# Fitting a helical minibinder to a NifX-family protein

Where greasy and polar side chains share a helical surface, a binder must cover the former without stranding the latter away from water. The site on this target, a predicted Fe-Mo cluster-binding protein of the NifX family from Desulfuromusa, posed that problem.

Target, possibly a single domain of the protein: MLIAIASKSGELVDQHFGQAEMFRIYDYKKDNPQQISAVSVNKFSDETPGHSFSEQRFSQVVAALQGCRAVAVSQIGEIPEQQLILSGIQPVKTQATIVEALKLAHDSVCTGKCQGGSVPGGCPHQ

Starting binder, 85 residues: LSEEEEEELINFMFDNLEEALDDFLEILEEQGERRGQSRSQRRMARNYFRRRLRRLRELRDQGEYEEFRDKARNLIAFMAALLAQ

Structure prediction before any mutation:
Amino acid sequence: MLIAIASKSGELVDQHFGQAEMFRIYDYKKDNPQQISAVSVNKFSDETPGHSFSEQRFSQVVAALQGCRAVAVSQIGEIPEQQLILSGIQPVKTQATIVEALKLAHDSVCTGKCQGGSVPGGCPHQ
Amino acid sequence: LSEEEEEELINFMFDNLEEALDDFLEILEEQGERRGQSRSQRRMARNYFRRRLRRLRELRDQGEYEEFRDKARNLIAFMAALLAQ
Repeated sequence: MLIAIASKSGELVDQHFGQAEMFRIYDYKKDNPQQISAVSVNKFSDETPGHSFSEQRFSQVVAALQGCRAVAVSQIGEIPEQQLILSGIQPVKTQATIVEALKLAHDSVCTGKCQGGSVPGGCPHQ
Repeated sequence: LSEEEEEELINFMFDNLEEALDDFLEILEEQGERRGQSRSQRRMARNYFRRRLRRLRELRDQGEYEEFRDKARNLIAFMAALLAQ
């Protein structure tokens, strides 16, 4: 499962979706997540305060995240959050470590698949 | 262009976009059903696009034609991006 992380530090999820200059792409495997790439994005496509989210920046970001099932960011606005969901990318808001964020993102993607499971609070993935 | 001519062009653009959106929402509904999306997920998608169209109607009614064109272009681009998946 590919998961994108908005991190400048390489340690924490520390970038707002609208301000992120790069995303780190992880191949999440149980107990062995590996960063496989990093992609840069232009943060200046339309960042005027009080204005609507720029579709040009959003299209650039979604193209950079192609194949990702989730993206972890420190903050995100309502419109881009809904646009990510509509594009098939599960957004996750967290300021945790990358390791913790990857687990949160994986569990968030699995929530719909776990509704038929009998294990309380658990996904069938182990 | 006269104010009346610009208003007519904006109304034409809005009517075409409203019709295209109806067709697009039918496609999304069919895709969501095939993919097993919940009724809540499909309703969120429909509500999202209808809110965007409502905002365009407000901008037209307020005479905010430059902002109307910008947001209409962005909406069309996002619809096209979703169809290209």

All structures were modeled, and each verdict on binding is a prediction from the modeled interface, not a measurement.

On the binder's second helix, Met44 lay against target Ile85 and Leu86, and Tyr48 against Gln82, Gln83 and Leu86. Binder Arg51 hydrogen-bonded to target Gln82, and Arg52 rested on Ile79. From the third helix, Asn74 met target Glu55, while Phe78 covered Phe58, Gln83 and Leu86. Each variant was compared with the template, the best design up to that point.

## Q41Y+D70S+R73E

Binder Gln41, Asp70 and Arg73 had no lasting contact with the target. The variant ranked better and became the template. The binder shifted: Tyr41 settled on target Ile85, Met44 reached Gln82, and Arg51 lost its hydrogen bond. Ser70 and Glu73 stayed out of contact, so the new ring plausibly helped, though its effect was not isolated here.

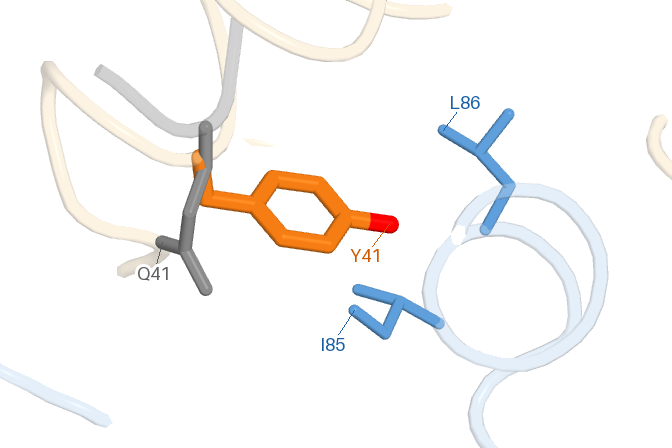
Q41Y near target Ile85 and Leu86, with the old side chain gray, the new one orange and target residues blue. Here and below, any dashes link polar atoms that lie close in one sampled model; the text follows the consensus of the predictions, so the two can differ.

## R51M

Binder Arg51 now only grazed target Glu78 and Gln82. With methionine, predicted affinity was far lower. Met51 brushed target Ile79 and Gln82, the binder moved, and its Gln85 lost a hydrogen bond to the backbone of target Ser87. A positive charge near Glu78 may have mattered even without close packing.

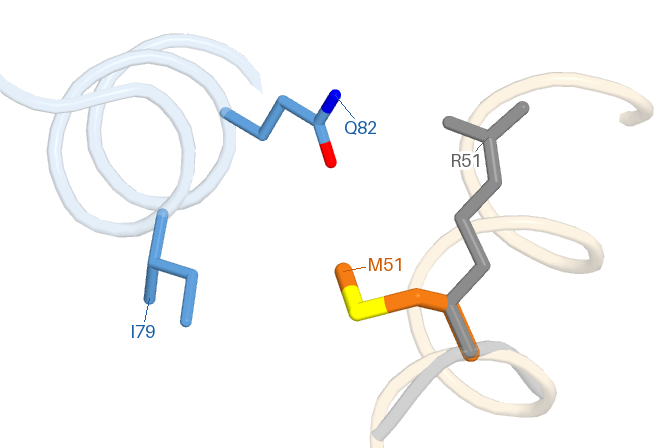
R51M near target Ile79 and Gln82, with the old binder superimposed on the new pose.

## R35I+M44I+Y48D

Binder Arg35 made no regular contact, Met44 touched target Gln82, Ile85 and Leu86, and Tyr48 covered Gln82, Gln83 and Leu86. The variant ranked far worse, and no reliable binding pose emerged. Putting a short, charged aspartate where a ring had covered leucine was a likely cause, but either isoleucine could have contributed.

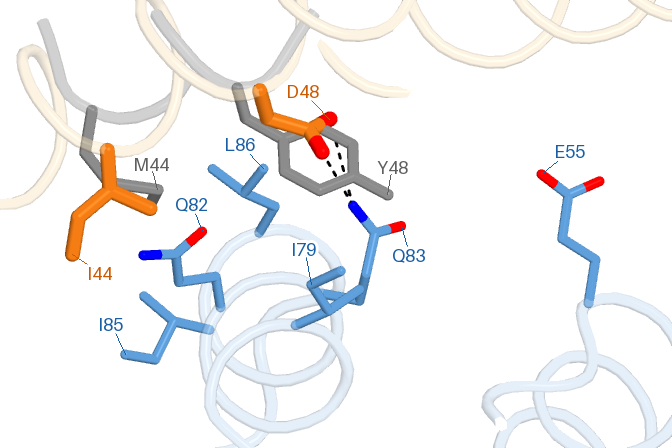
Y48D and M44I amid target residues including Gln82, Gln83, Ile85 and Leu86.

## Q37T+S38L+Q85H

In a binder loop, Gln37 skimmed target Ser118, and Ser38 lay on Gly116 and hydrogen-bonded to its backbone. Binder Gln85 bonded to the backbone of target Ser87. The combination was computed to be unfavorable. Thr37 and His85 held no contacts and Leu38 only brushed target Gly116 and Gly117, although Tyr41 gained Leu86. Together, the lost contacts may have outweighed that gain.

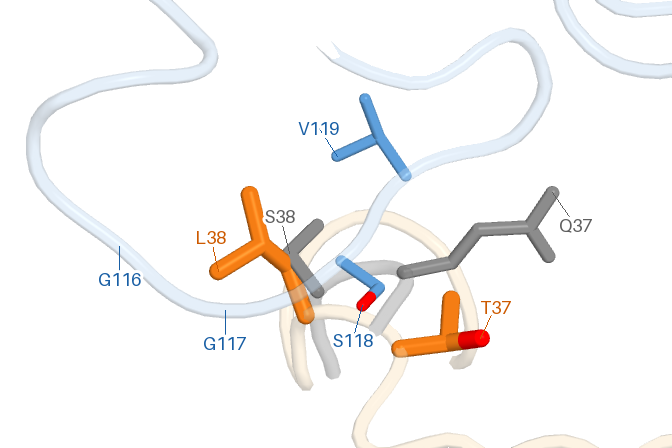
S38L and Q37T beside target Gly116, Gly117, Ser118 and Val119.

## Y48F

Binder Tyr48 rested on target Gln82, Gln83 and Leu86 and hydrogen-bonded to Gln83. Removing its hydroxyl gave a higher predicted affinity, and the mutation joined the template. Phe48 kept those neighbors and added target Ile79, while the hydrogen bonds to target Gln83 and Ser87 disappeared. A buried hydroxyl must repay the cost of leaving water, and this one perhaps had not.

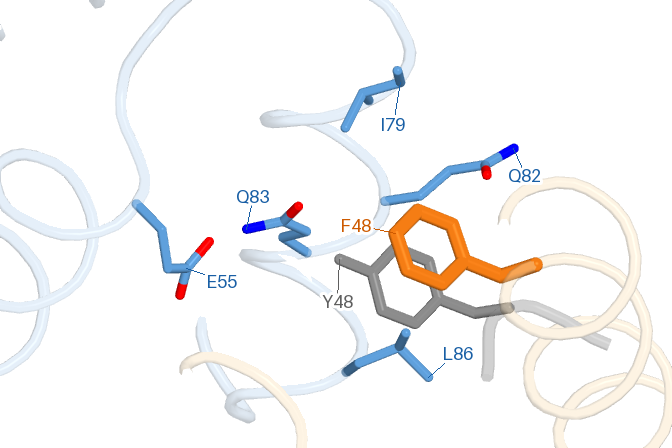
Y48F with target Glu55, Ile79, Gln82, Gln83 and Leu86.

## Y41R+A45G+R51V

Binder Tyr41 sat on target Ile85, while Ala45 and Arg51 lightly touched Leu86 and Gln82, respectively. This variant was expected to be a much weaker binder and could not be placed with confidence. Losing the ring, loosening the helix with glycine and removing the charge at 51 were all possible causes.

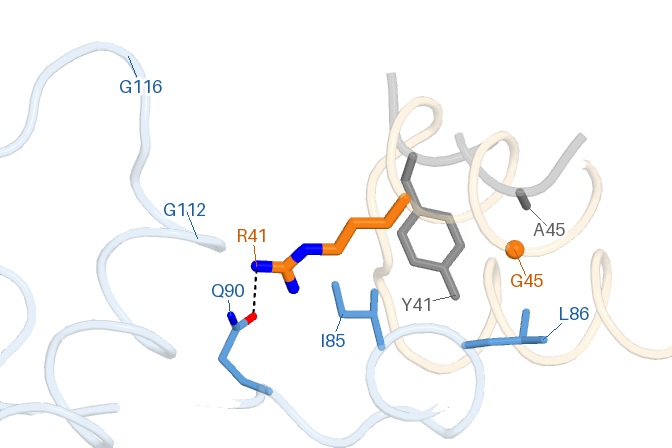
Y41R and A45G near target residues including Ile85 and Leu86.

## F48S

Binder Phe48 spanned target Ile79, Gln82, Gln83 and Leu86. Serine ranked far worse, leaving no dependable model of the complex. It was probably too small and polar to cover this patch, a reading consistent with the earlier variant containing Asp48.

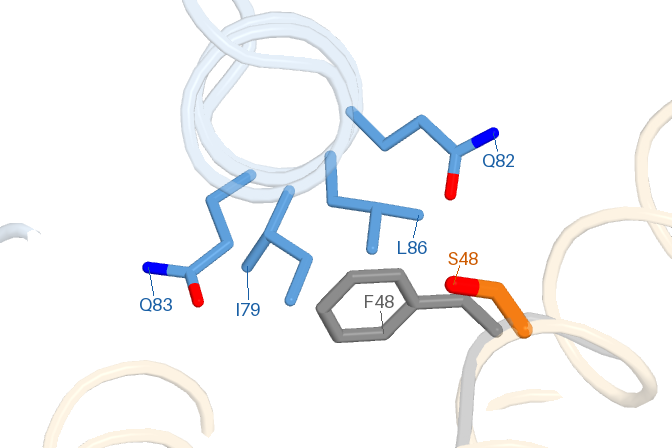
F48S overlaid on the earlier design's pose, with target Ile79, Gln82, Gln83 and Leu86.

## Y41Q

This mutation returned binder Tyr41, which lay against target Ile85, to glutamine. Predicted affinity was much lower, and the pose became uncertain. Because Ser70 and Glu73 remained, the reversal isolated the tyrosine's value in this template, probably as a broad cover for a nonpolar surface.

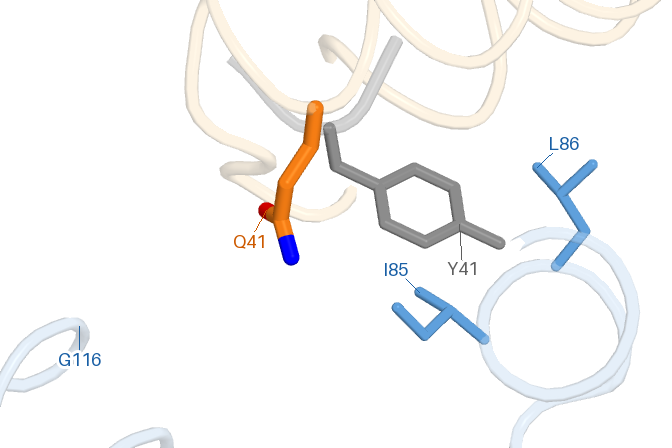
Y41Q beside target Ile85, Leu86 and Gly116.

## G36K+A45E+K71R+A77E

Binder Gly36, Ala45 and Ala77 made glancing contact with target Ser118, Leu86 and Glu55, respectively, and Lys71 had no regular partner. The set was computed to be strongly unfavorable, with no trustworthy pose. Glu45 may have crowded target Leu86, or Glu77 repelled Glu55, but the mutations could not be disentangled.

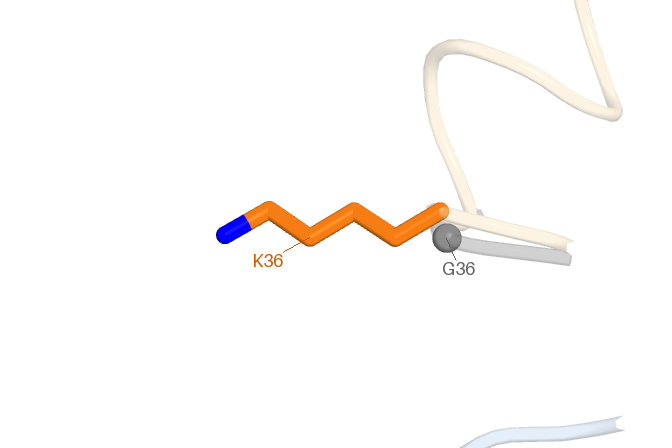
G36K overlaid on the earlier design's pose, with no target residue near enough to draw.

## A45V

Binder Ala45 just reached target Leu86. The valine variant ranked far worse and lacked a well-defined pose. Valine is bulkier than alanine and less suited to helices, so crowding or a destabilized helix could explain this. A light contact need not mean spare room.

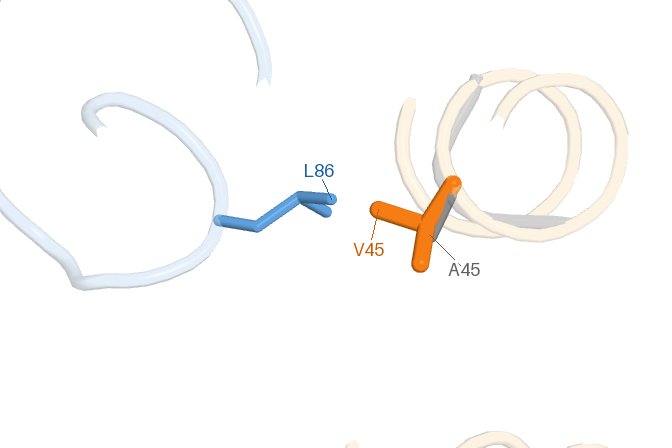
A45V superimposed on the earlier design's pose, next to target Leu86.

## M44Y+R51H+F78Y

Binder Met44 lay on target Ile85 and Leu86, Arg51 grazed Gln82, and Phe78 met Glu55, Phe58, Gln83 and Leu86. A far weaker binder was expected from these mutations, and no convincing pose was found. Extra bulk at 44, lost charge at 51 or a buried hydroxyl at 78 could each have been responsible.

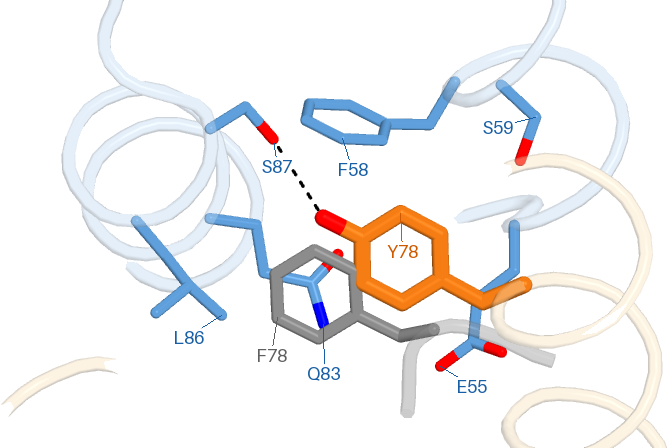
F78Y among target residues including Glu55, Phe58, Gln83 and Leu86.

## Q85I

Gln85, at the binder's C-terminus, was now in faint contact with target Leu86 and Ser87. Isoleucine ranked worse. Yet Ile85 of the binder packed against target Ser87, and Tyr41 gained a hydrogen bond to the Leu86 backbone. The contacts did not explain the result.

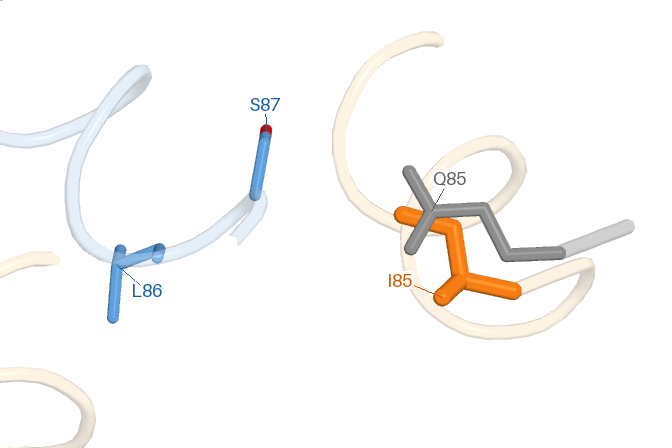
Q85I beside target Leu86 and Ser87.

## S38A+Y41F+R52T+A77R

Binder Ser38, Tyr41 and Arg52 rested on target Gly116, Ile85 and Ile79, respectively, and Ala77 skimmed Glu55. Predicted affinity came out far lower. Phe41 covered target Ile85 and Leu86, but the other mutated positions disengaged. Binder Phe48 also lost target Ile79, and Phe78 lost Phe58, suggesting that changes at the rim had loosened the center.

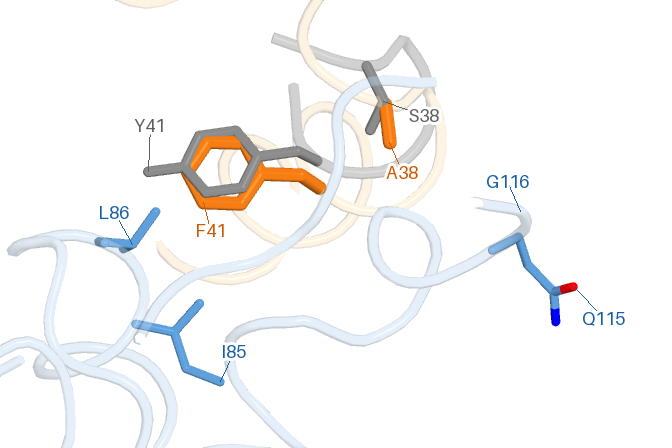
Y41F and S38A with target Ile85, Leu86, Gln115 and Gly116.

## L82S

Binder Leu82 leaned on target Leu86. Serine was computed to be highly unfavorable, and the binder's placement became unreliable. The small polar side chain probably left a gap in the hydrophobic shell around Leu86.

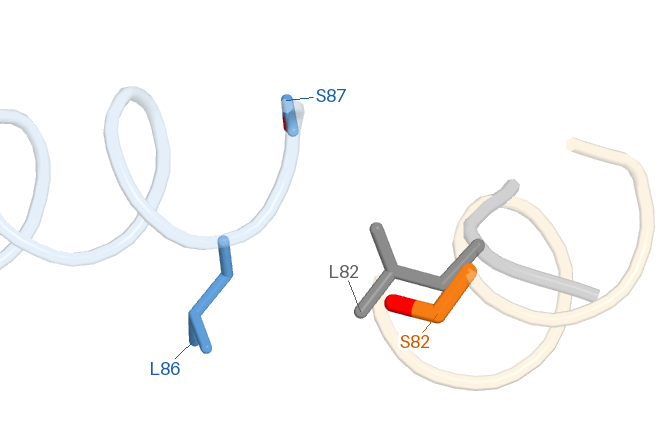
L82S overlaid on the earlier design's pose, near target Leu86 and Ser87.

## Q37R+M44L+K71E+A81L

Binder Met44 touched target Ile85 and Leu86, whereas Gln37, Lys71 and Ala81 had no persistent partners. The variant was expected to be a stronger binder and became the template. Leu44 added target Gln82, Leu81 reached Phe58 and Ser59, and Tyr41 hydrogen-bonded to the Leu86 backbone. Arg37 and Glu71 stayed out of contact, making the leucines the likelier contributors, though neither was tested alone.

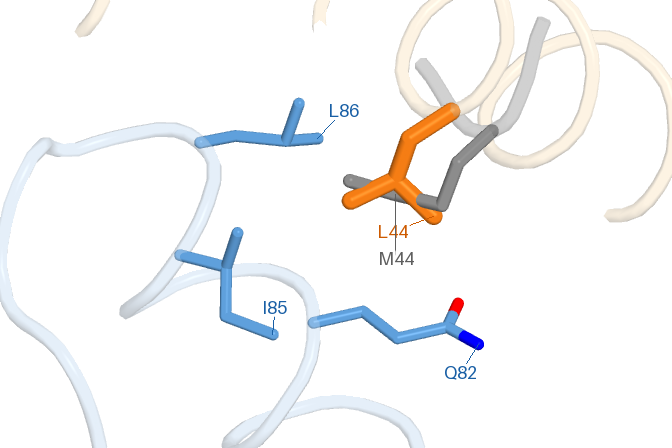
M44L against target Gln82, Ile85 and Leu86.

## F78L

Binder Phe78 bridged target Phe58, Gln83 and Leu86. The leucine variant ranked far worse. Leu78 retained only Gln83, and new contacts from binder Leu82 and Gln85 to target Ser87 did not compensate. The position seemed to need the ring's reach as well as its hydrophobicity.

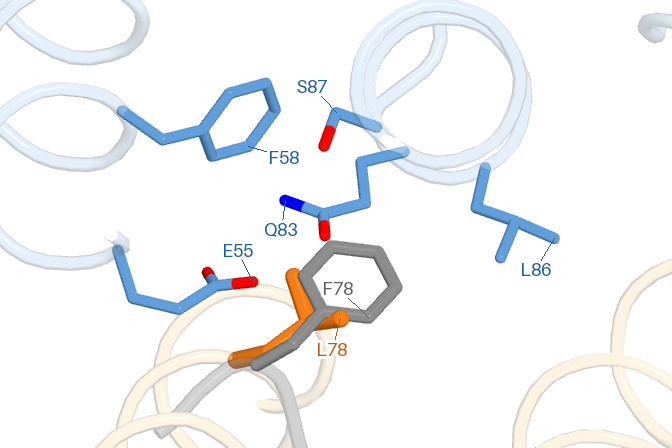
F78L with target Glu55, Phe58, Gln83, Leu86 and Ser87.

## Q37R+Q41Y+M44L+Y48F+D70S+K71E+R73E+A81L

The best design overall combined these mutations. It ranked far better than the start, and its interface was predicted with confidence.

Final binder: LSEEEEEELINFMFDNLEEALDDFLEILEEQGERRGRSRSYRRLARNFFRRRLRRLRELRDQGEYEEFRSEAENLIAFMALLLAQ

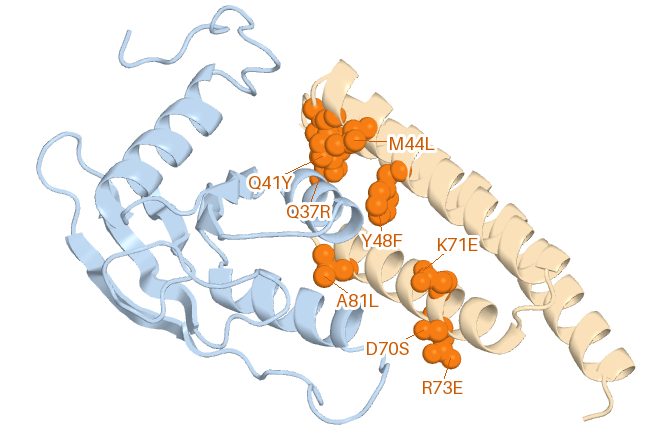
The final complex, with the target pale blue, the binder pale orange and side chains that differ from the start as orange spheres.

## What this target wants from a binder

The predictions favored enclosing target Leu86 in nonpolar side chains and extending that cover to Ile79, Ile85 and Phe58. Single mutations gave the clearest support to binder Tyr41, Phe48, Phe78 and Leu82. Position 48 preferred a ring without a hydroxyl, and at 78 leucine could not replace the ring. Leu44 and Leu81 filled out the surface, although they were favored only as part of a group.

Beside this core, the models preferred a small alanine at binder position 45 and retained arginines at the polar rim. In the final complex, binder Arg51 formed a salt bridge with target Glu78, while Arg52 lay on Ile79 and hydrogen-bonded to Gln83. Binder Asn74 and Ala77 rested against target Glu55.

The predictions argued against small polar residues at 48 or 82, glutamine at 41, added bulk at 45 and loss of the arginine at 51. They also disfavored isoleucine at the binder's C-terminus, so added hydrophobic contact was rewarded only in particular places.